# Design review: an antibody Fv against a VbhA domain protein

The starting design was an antibody Fv modelled against a largely helical surface of a bacterial antitoxin VbhA domain-containing protein. Every structure and binding outcome here was computed, with no affinity measurement behind it.

Target: MPKTANGRVLERLLEPVSSSLNEEAARKLIGLRADRKAQARVEELARKCNEGELTPEERAEYETYVLAGDFIAILQAKARLLLSRRGQRA

Starting design: VH: QVQLVQSGAEVKKPGASVKVSCKASGYTFTMYTINWMRQAPGQGLEWMGWIYPRIAQTTYADKFQGRVTFTLDTSISTAYMELSRLRSDDTAVYYCARDLYPFGFSGALDIWGQGTLVTVSS VL: DVVMTQSPLSLPVTLGQPASISCRSSQSYDPSIDPKELHWYLQKPGQSPQLLIYEVSNRASGVPDRFSGSGSGTDFTLKISRVEAEDVGVYYCMQYDDAPATFGQGTKLEIK

Predicted complex (target, then binder):
Amino acid sequence: MPKTANGRVLERLLEPVSSSLNEEAARKLIGLRADRKAQARVEELARKCNEGELTPEERAEYETYVLAGDFIAILQAKARLLLSRRGQRA
Amino acid sequence: QVQLVQSGAEVKKPGASVKVSCKASGYTFTMYTINWMRQAPGQGLEWMGWIYPRIAQTTYADKFQGRVTFTLDTSISTAYMELSRLRSDDTAVYYCARDLYPFGFSGALDIWGQGTLVTVSS
Amino acid sequence: DVVMTQSPLSLPVTLGQPASISCRSSQSYDPSIDPKELHWYLQKPGQSPQLLIYEVSNRASGVPDRFSGSGSGTDFTLKISRVEAEDVGVYYCMQYDDAPATFGQGTKLEIK
């Protein structure tokens, strides 16, 4: 399935970085995740967004989580692919 | 309340394709990855990959690369898995499941669909 | 691919007694890299798998405290302090520190 416009832009910008990753950096990237507190906060903000209840400060916070999530999804997909292929070649 | 509901069982001939649906309800569909697994009769679980719905980012296990495609219809909170060029050893129950973490890629899958039996026979 | 080896594969247990299931990884994960994505699932007869333990030792929502997980390096353990009838099923460990994600072959727990 084709990626969204945001996904395509982020992937293009990140390609030079992802192609240069070493194994240690790739492993650290696949460990990035929201802790339980951040998870609960993101779910709360998403509910408020759907209900039109976000304050301007909450909207900024929510948009930051969303952008970070998109960024992390692309990096983790590429890091895992890199680890799989390089490990198999060794 | 949070649930994933999959499409019904399918019988296919070798060489055909199958498309299994996975409809989410009770949570914000676009924030959580959907992972796909399969389980051949009497066998263990096998991971096929995931899709992150917000931007349609995908990861496929190498074994399925080139034969599997994950797609979405976010307007109805539904993920799809299509497997092509089916073989008899593709007979399995196929599961969708979401990652516990929003924007999560951990493999901690807290909500599973009920499974879809796909039988491939001549 | 990382191979996850479970033992025992069949586990008959007397009701009310403890049970322990081992999961061993074919590759040692660097312990300085967190989090360890090692998870446990229970598949009850005729049902979908359900998450029991995630990231080695965290109980999933609704999982009784008689279930616990531990381990490091290549060796991981799921313990049930007191087995109940509802615990019957197949237990799987799973890793996703390395792609592809891989499951152990399963441990079938039965009441004897």
């Amino acid at each position: 399935m084709p990626k969204t416009a945001n996904g395509r832009v982020l992937e293009r910008l990140l390609e030079p970085v992802s192609s240069s990753l070493n194994e240690e950096a790739a492993r650290k990237l696949i460990g990035l995740r929201a802790d339980r507190k951040a998870q609960a906060r993101v779910e709360e903000l998403a509910r408020k967004c759907n209900e039109g209840e976000l304050t301007p400060e909450e909207r900024a916070e929510y948009e930051t989580y969303v952008l970070a999530g998109d960024f992390i999804a692309i990096l983790q997909a590429k890091a895992r692919l890199l680890l799989s292929r390089r490990g198999q070649r060794a | 309340q949070v649930q994933l509901v999959q499409s019904g069982a399918e019988v296919k001939k070798p060489g055909a394709s199958v498309k299994v649906s996975c409809k989410a309800s009770g949570y914000t569909f676009t924030m959580y990855t959907i992972n796909w697994m399969r389980q051949a009769p009497g066998q263990g679980l096998e991971w096929m990959g995931w899709i992150y719905p917000r931007i349609a980012q995908t990861t496929y296990a190498d074994k399925f690369q080139g034969r599997v495609t994950f797609t979405l219809d976010t307007s109805i909170s539904t993920a799809y898995m299509e497997l092509s060029r089916l073989r008899s050893d593709d007979t399995a129950v196929y599961y969708c499941a979401r990652d516990l973490y929003p924007f999560g890629f951990s493999g901690a899958l807290d909500i599973w669909g009920q499974g879809t039996l796909v039988t491939v026979s001549s | 691919d990382v191979v996850m080896t479970q033992s025992p594969l069949s586990l008959p247990v007397t009701l009310g007694q403890p049970a322990s299931i081992s999961c061993r990884s074919s590759q040692s994960y660097d312990p300085s890299i967190d989090p360890k994505e090692l998870h446990w699932y229970l598949q009850k007869p005729g049902q979908s798998p359900q998450l029991l333990i995630y990231e080695v030792s965290n109980r999933a929502s609704g999982v009784p405290d008689r279930f616990s997980g531990s381990g490091s390096g290549t060796d991981f353990t799921l313990k049930i302090s007191r087995v109940e009838a509802e615990d019957v099923g197949v237990y799987y460990c799973m890793q996703y520190d390395d792609a592809p994600a891989t499951f152990g072959q399963g441990t079938k727990l039965e009441i004897k």

Numbering runs sequentially along each chain, not by an antibody scheme. Binder residues are marked VH or VL, and unmarked residues belong to the target.

CDR-H2 lay along the target helix from V66 to A77, while CDR-H1 met V42, E43 and A46. CDR-H3 touched both stretches and reached R33 and R80. VL formed salt bridges with R27 and R33 and rested its CDR-L3 against R80.

## 1. VH positions 52, 54 and 100

The first mutant combined Y to K at position 52, R to N at position 54 and L to A at position 100. VH Y52 had hydrogen-bonded to target D70 and VH R54 had formed a salt bridge with it, while VH L100 had no steady contact. Computed binding went down sharply, and no reliable pose emerged. Removing both partners of the D70 carboxylate is a plausible cause, though the replacements were not separated.

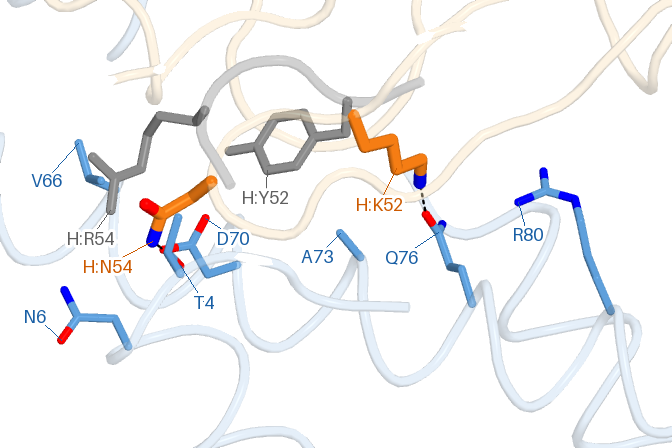
VH Y to K at position 52 and R to N at position 54 near target V66, D70 and A73, with old side chains gray, new ones orange and target residues blue. Each close-up shows one of several predicted models, with close polar atoms joined by dashes; the text counts only contacts that most of the models share.

## 2. VH position 105

F to P at position 105 removed a ring lying against target I72, A73 and Q76, at a residue whose backbone bonded to R80. The replacement was predicted to be deleterious. The pose was uncertain, but proline probably covered less of the helix and constrained the loop.

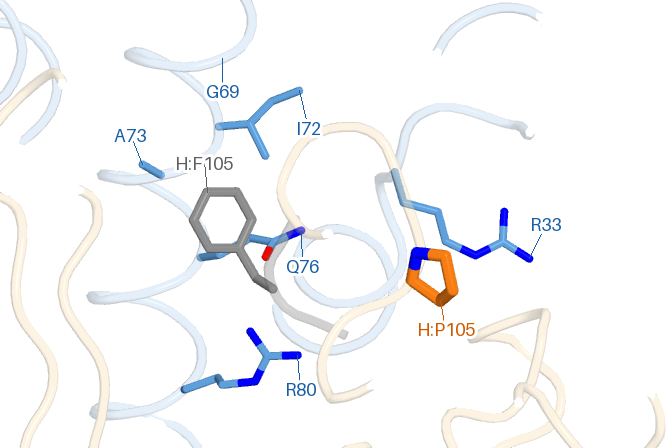
VH F to P at position 105, laid onto the incumbent's pose beside target I72, A73, Q76 and R80.

## 3. VH position 52

VH Y52 covered target G69, D70 and A73 and hydrogen-bonded to D70. With Y to L at position 52, the mutant was inferior by the score and could not be placed confidently. Leucine keeps hydrophobic bulk, so the flat ring or its hydroxyl was probably missed.

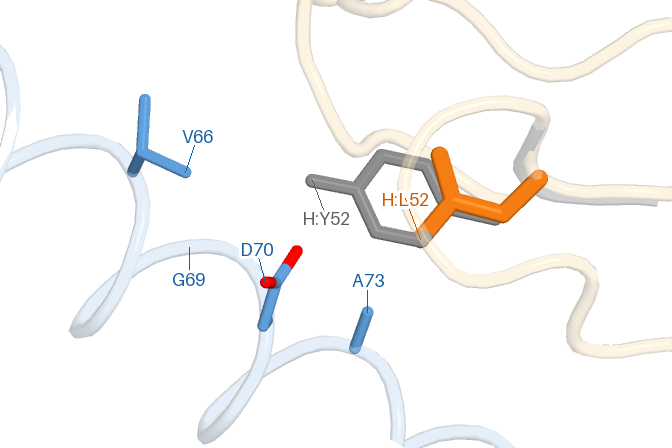
VH Y to L at position 52, with target V66, G69, D70 and A73.

## 4. VH position 55 and VL position 96

This mutant paired I to Y at position 55 of VH with Y to D at position 96 of VL. The isoleucine had nestled against target G7, D70 and I74, with a backbone bond to T4; the tyrosine had held R80 through packing and a backbone bond. Computed binding fell steeply, leaving no trustworthy pose. Crowding in CDR-H2, lost packing against R80, or both could be responsible.

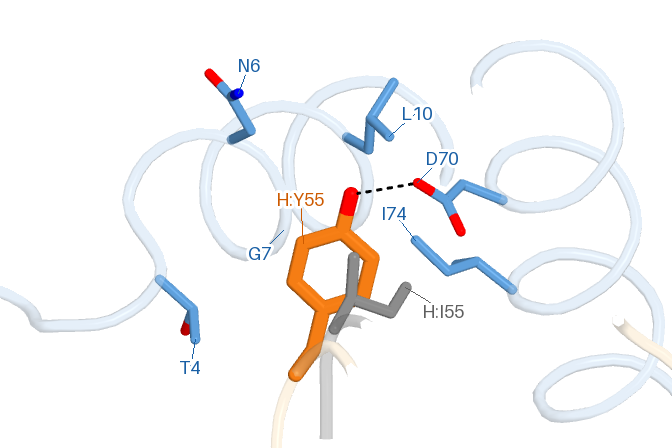
VH I to Y at position 55 among target T4, G7, D70 and I74.

## 5. VH position 55

I to W at position 55 changed only the residue between target G7, D70 and I74. The prediction was deleterious. No dependable pose was obtained, but tryptophan may be too large for the space where these two helices meet.

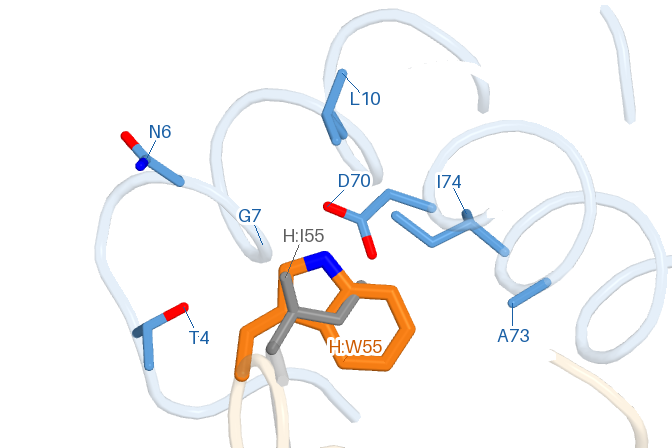
VH I to W at position 55 beside target G7, L10, D70 and I74.

## 6. VH position 101

Y to F at position 101 took the hydroxyl off a ring contacting target R33 and Q39. Computed binding was essentially unchanged, and the incumbent stayed. Phenylalanine kept both contacts, suggesting that the hydroxyl contributed little.

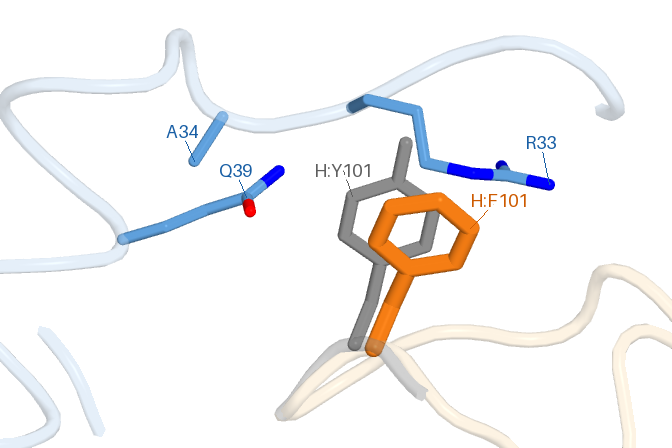
VH Y to F at position 101, with target R33, A34 and Q39.

## 7. VH position 52

Y to H at position 52 substituted a smaller ring for the one covering target G69, D70 and A73. Computed binding went down, and the placement was uncertain. Aromatic character alone seems insufficient: histidine can form hydrogen bonds, but may lack tyrosine's reach toward D70.

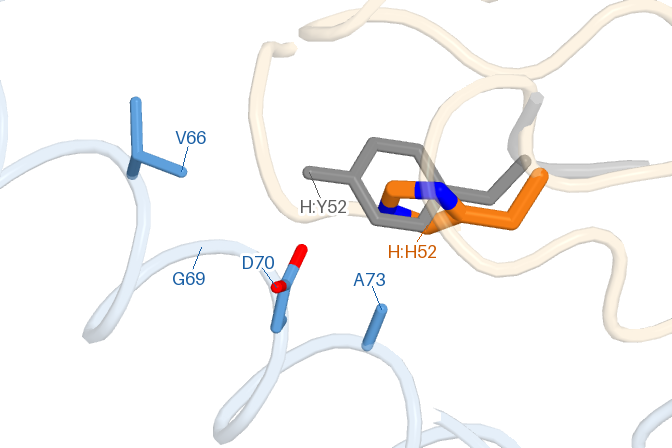
VH Y to H at position 52 near target G69, D70 and A73.

## 8. VL position 99

A to T at position 99 enlarged a side chain resting against target R80. The replacement was predicted to be neutral and was not kept. Threonine only grazed R80 and S84, so its extra atoms apparently found no useful partner.

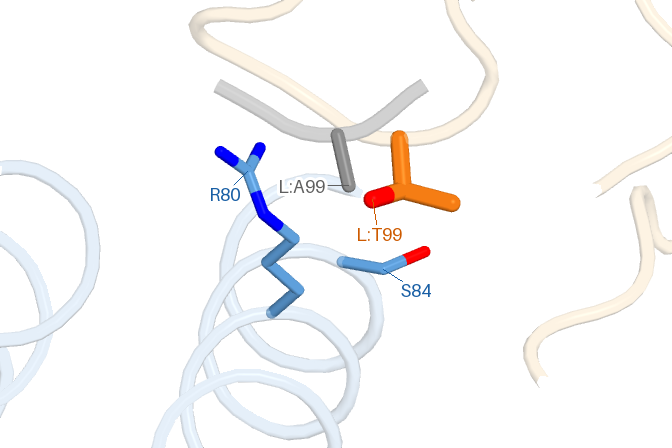
VL A to T at position 99, with target R80 and S84.

## 9. VH positions 32 and 52

Y to K at position 32 and Y to I at position 52 removed tyrosines that hydrogen-bonded to target E43 and D70, respectively. The pair was inferior by the score and gave no reliable pose. Lysine could in principle pair with E43, but its effect is unknown, since losing VH Y52 alone had already proved costly.

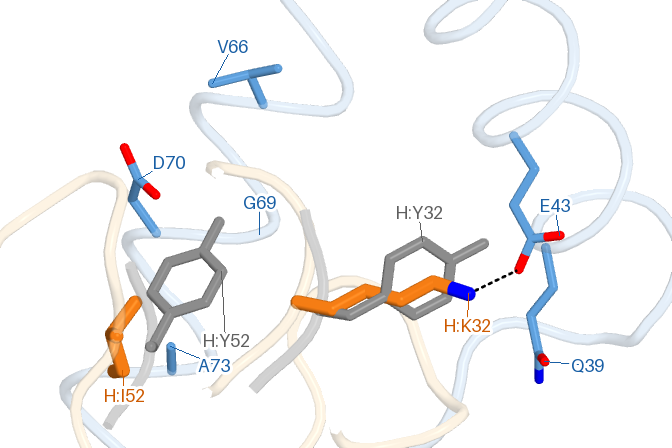
VH Y to K at position 32 and Y to I at position 52 near target E43, D70 and A73.

## 10. VL positions 97 and 98

D to M at position 97 came with D to Q at position 98. VL D97 had brushed target R27 and I30, and VL D98 had formed a salt bridge with R27. Computed binding went up, making this mutant the incumbent.

The new side chains made only light contact, methionine with I30 and glutamine with R89 and A90. Elsewhere, VL E37 gained a salt bridge to R80 and VL E55 lost one to R33. Removing adjacent negative charges may have let VL settle differently, but the contacts do not clearly explain the gain.

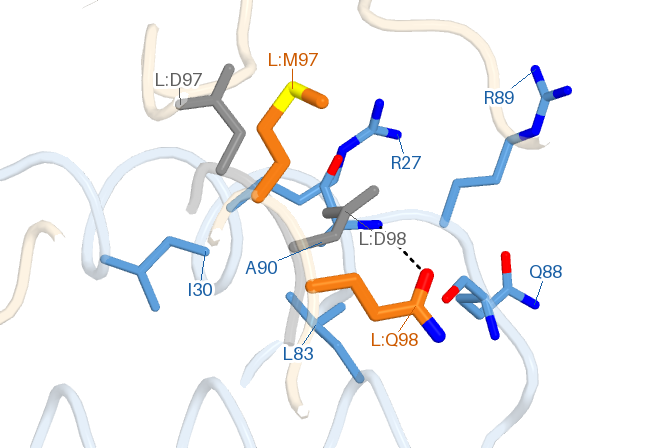
VL D to M at position 97 and D to Q at position 98, with target R27, I30, R89 and A90.

## 11. VH position 106 and VL positions 33 and 99

S to G at position 106 of VH accompanied two VL replacements, I to Y at position 33 and A to V at position 99. The serine had skimmed target R33, the isoleucine had lain against E24, R27 and K28, and the alanine had grazed R80 and S84. Computed binding held about level, so the incumbent remained.

Valine contacted R80 and L81 and made a backbone bond to S84, tyrosine kept E24 and K28, and glycine brushed R33 and R80. VL E55 regained its bridge to R33, while VH Q57 lost A77. Gains and losses may have cancelled.

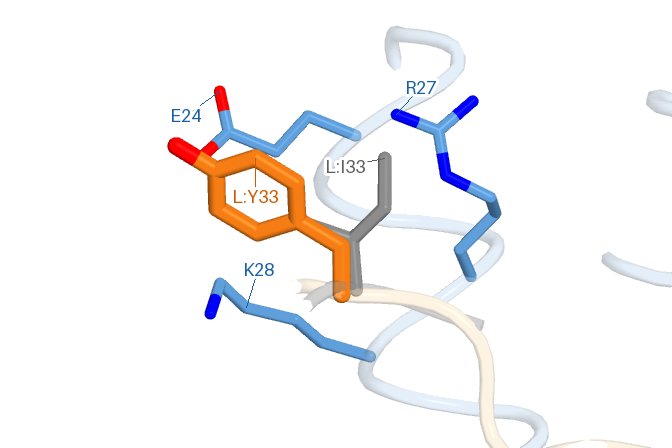
VL I to Y at position 33 beside target E24, R27 and K28.

## 12. VH position 31

M to L at position 31 altered a side chain lying against target V42, E43 and A46. The replacement was predicted to be beneficial and was carried forward. Leucine touched V42, A46, Y62 and V66 only lightly, so closer packing does not explain the result. A less flexible side chain may cost less to order.

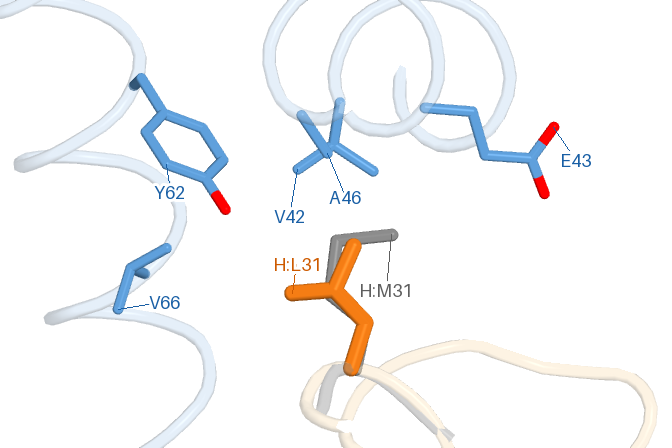
VH M to L at position 31 among target V42, A46, Y62 and V66.

## 13. VH position 105

F to P at position 105 was tried on the updated incumbent, where the phenylalanine contacted target A73 and Q76 and bonded through its backbone to R80. The mutant was inferior by the score.

Proline sat against R33 instead. VH Y101 moved from R33 to A73 and Q76, VH W50 lost A77, and VH P102 lost Q39. This rearrangement suggests that the phenylalanine helped position CDR-H3 on the helix.

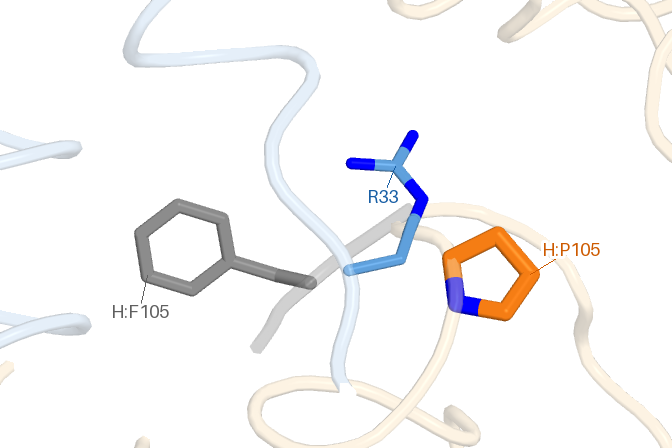
VH F to P at position 105 near target R33, with the old binder laid onto the new pose.

## 14. VH positions 103 and 104 and VL position 33

VH received F to R at position 103 and G to A at position 104, and VL received I to V at position 33. The phenylalanine had contacted target V42, V66 and G69, the glycine had skimmed Q76, and the isoleucine had met E24, R27 and K28. The combination was predicted to be strongly deleterious.

Arginine retained only G69, while alanine and valine made glancing contacts. Putting a charge into a hydrophobic patch is a likely cause, though losing glycine's flexibility could also matter.

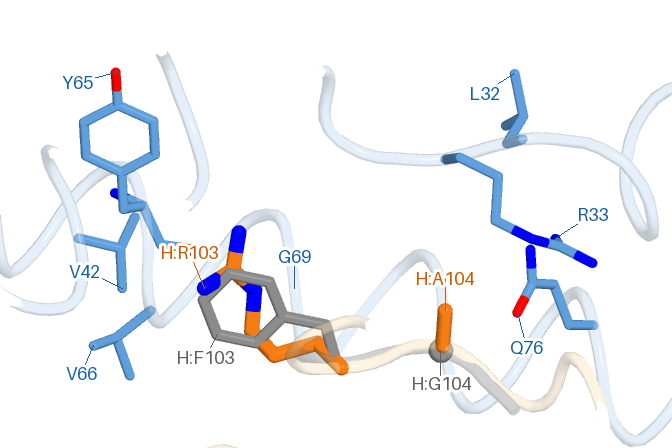
VH F to R at position 103 and G to A at position 104, with target V42, V66, G69 and Q76.

## 15. VH position 55

I to S at position 55 shrank the residue that touched target G7, D70 and I74 and shared a backbone bond with T4. Computed binding dropped sharply. Serine merely brushed P2, K3 and T4, and several VH contacts with target M1 disappeared. Together with the tryptophan result, this suggests a site suited to a medium-sized hydrophobic side chain.

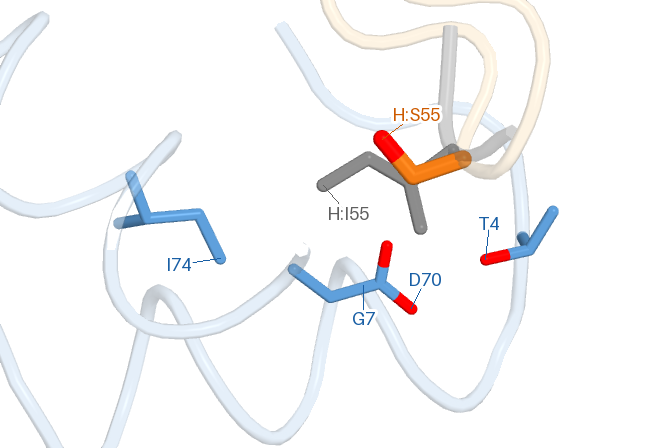
VH I to S at position 55 near target T4, G7, D70 and I74.

## 16. VL position 33

I to T at position 33 placed a smaller, polar residue where isoleucine had met target E24, R27 and K28. The mutant was comparable by the score and was not adopted. Threonine kept only a faint contact with R27, and VL P35 lost G31. This edge of the interface appears tolerant.

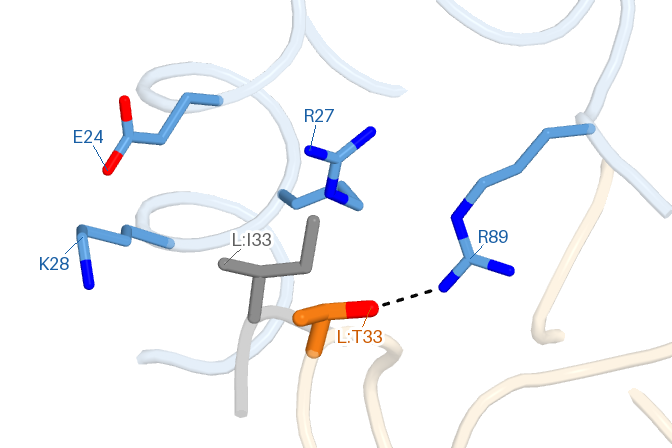
VL I to T at position 33, with target E24, R27 and K28.

## 17. VH positions 57, 102 and 103

This mutant combined Q to Y at position 57, P to I at position 102 and F to L at position 103. The glutamine had contacted target K3, I74 and A77; the proline, Q39; and the phenylalanine, V42, V66 and G69. It was superior by the score and became the incumbent.

Tyrosine kept I74 and A77, reached G7 and hydrogen-bonded to E11. Isoleucine lay against Q39 and V42, with a backbone bond to Q39. Leucine met A34 and Y65 and paired its backbone with that of A34. VH I55 also shifted its backbone bond from T4 to G7 and gained L10. Removing proline may have freed CDR-H3 to form its new bonds, but no single replacement can take the credit.

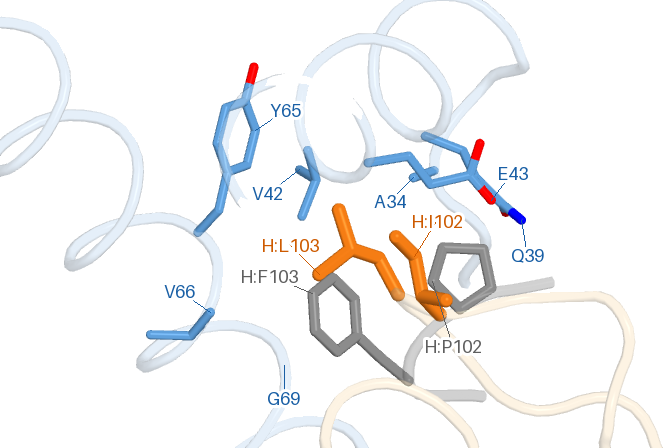
VH P to I at position 102 and F to L at position 103 among target A34, Q39, V42 and Y65.

## The resulting design and the target's preferences

Mutant 17 was the best overall, with computed binding far above the start. It carried VH L31, Y57, I102 and L103, together with VL M97 and Q98.

Final design: VH: QVQLVQSGAEVKKPGASVKVSCKASGYTFTLYTINWMRQAPGQGLEWMGWIYPRIAYTTYADKFQGRVTFTLDTSISTAYMELSRLRSDDTAVYYCARDLYILGFSGALDIWGQGTLVTVSS VL: DVVMTQSPLSLPVTLGQPASISCRSSQSYDPSIDPKELHWYLQKPGQSPQLLIYEVSNRASGVPDRFSGSGSGTDFTLKISRVEAEDVGVYYCMQYMQAPATFGQGTKLEIK

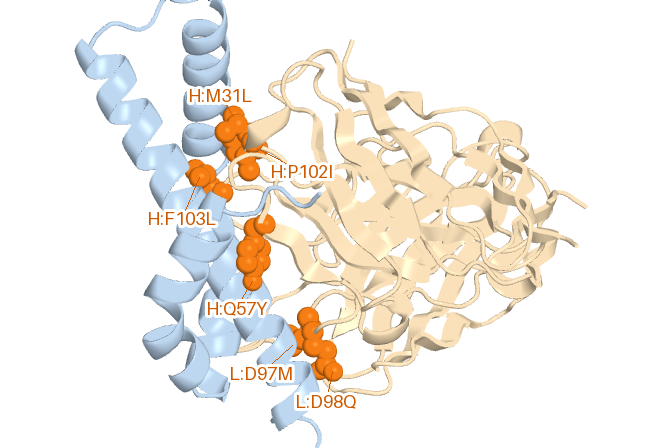
The whole final complex, with the target pale blue, the binder pale orange and side chains that differ from the start as orange spheres.

The predictions most clearly favor three residues along the target helix from G69 to R80. VH position 52 prefers tyrosine, which bonds to D70; VH position 55 prefers isoleucine between G7 and I74; and VH position 105 prefers phenylalanine over proline beside A73. The salt bridge from VH R54 to D70 persisted but was never tested alone.

Leucine is favored over methionine at VH position 31. Combined replacements support tyrosine at VH position 57, aliphatic side chains at VH positions 102 and 103, and uncharged ones at VL positions 97 and 98. In the final model, acidic VL D34, E37 and E55 still served the target's R27, R33 and R80. VH position 101 and VL positions 33 and 99 appear to allow some variation.

The predictions argue against leucine or histidine at VH position 52, very bulky or small polar residues at VH position 55, proline at VH position 105 and, less certainly, a positive charge at VH position 103.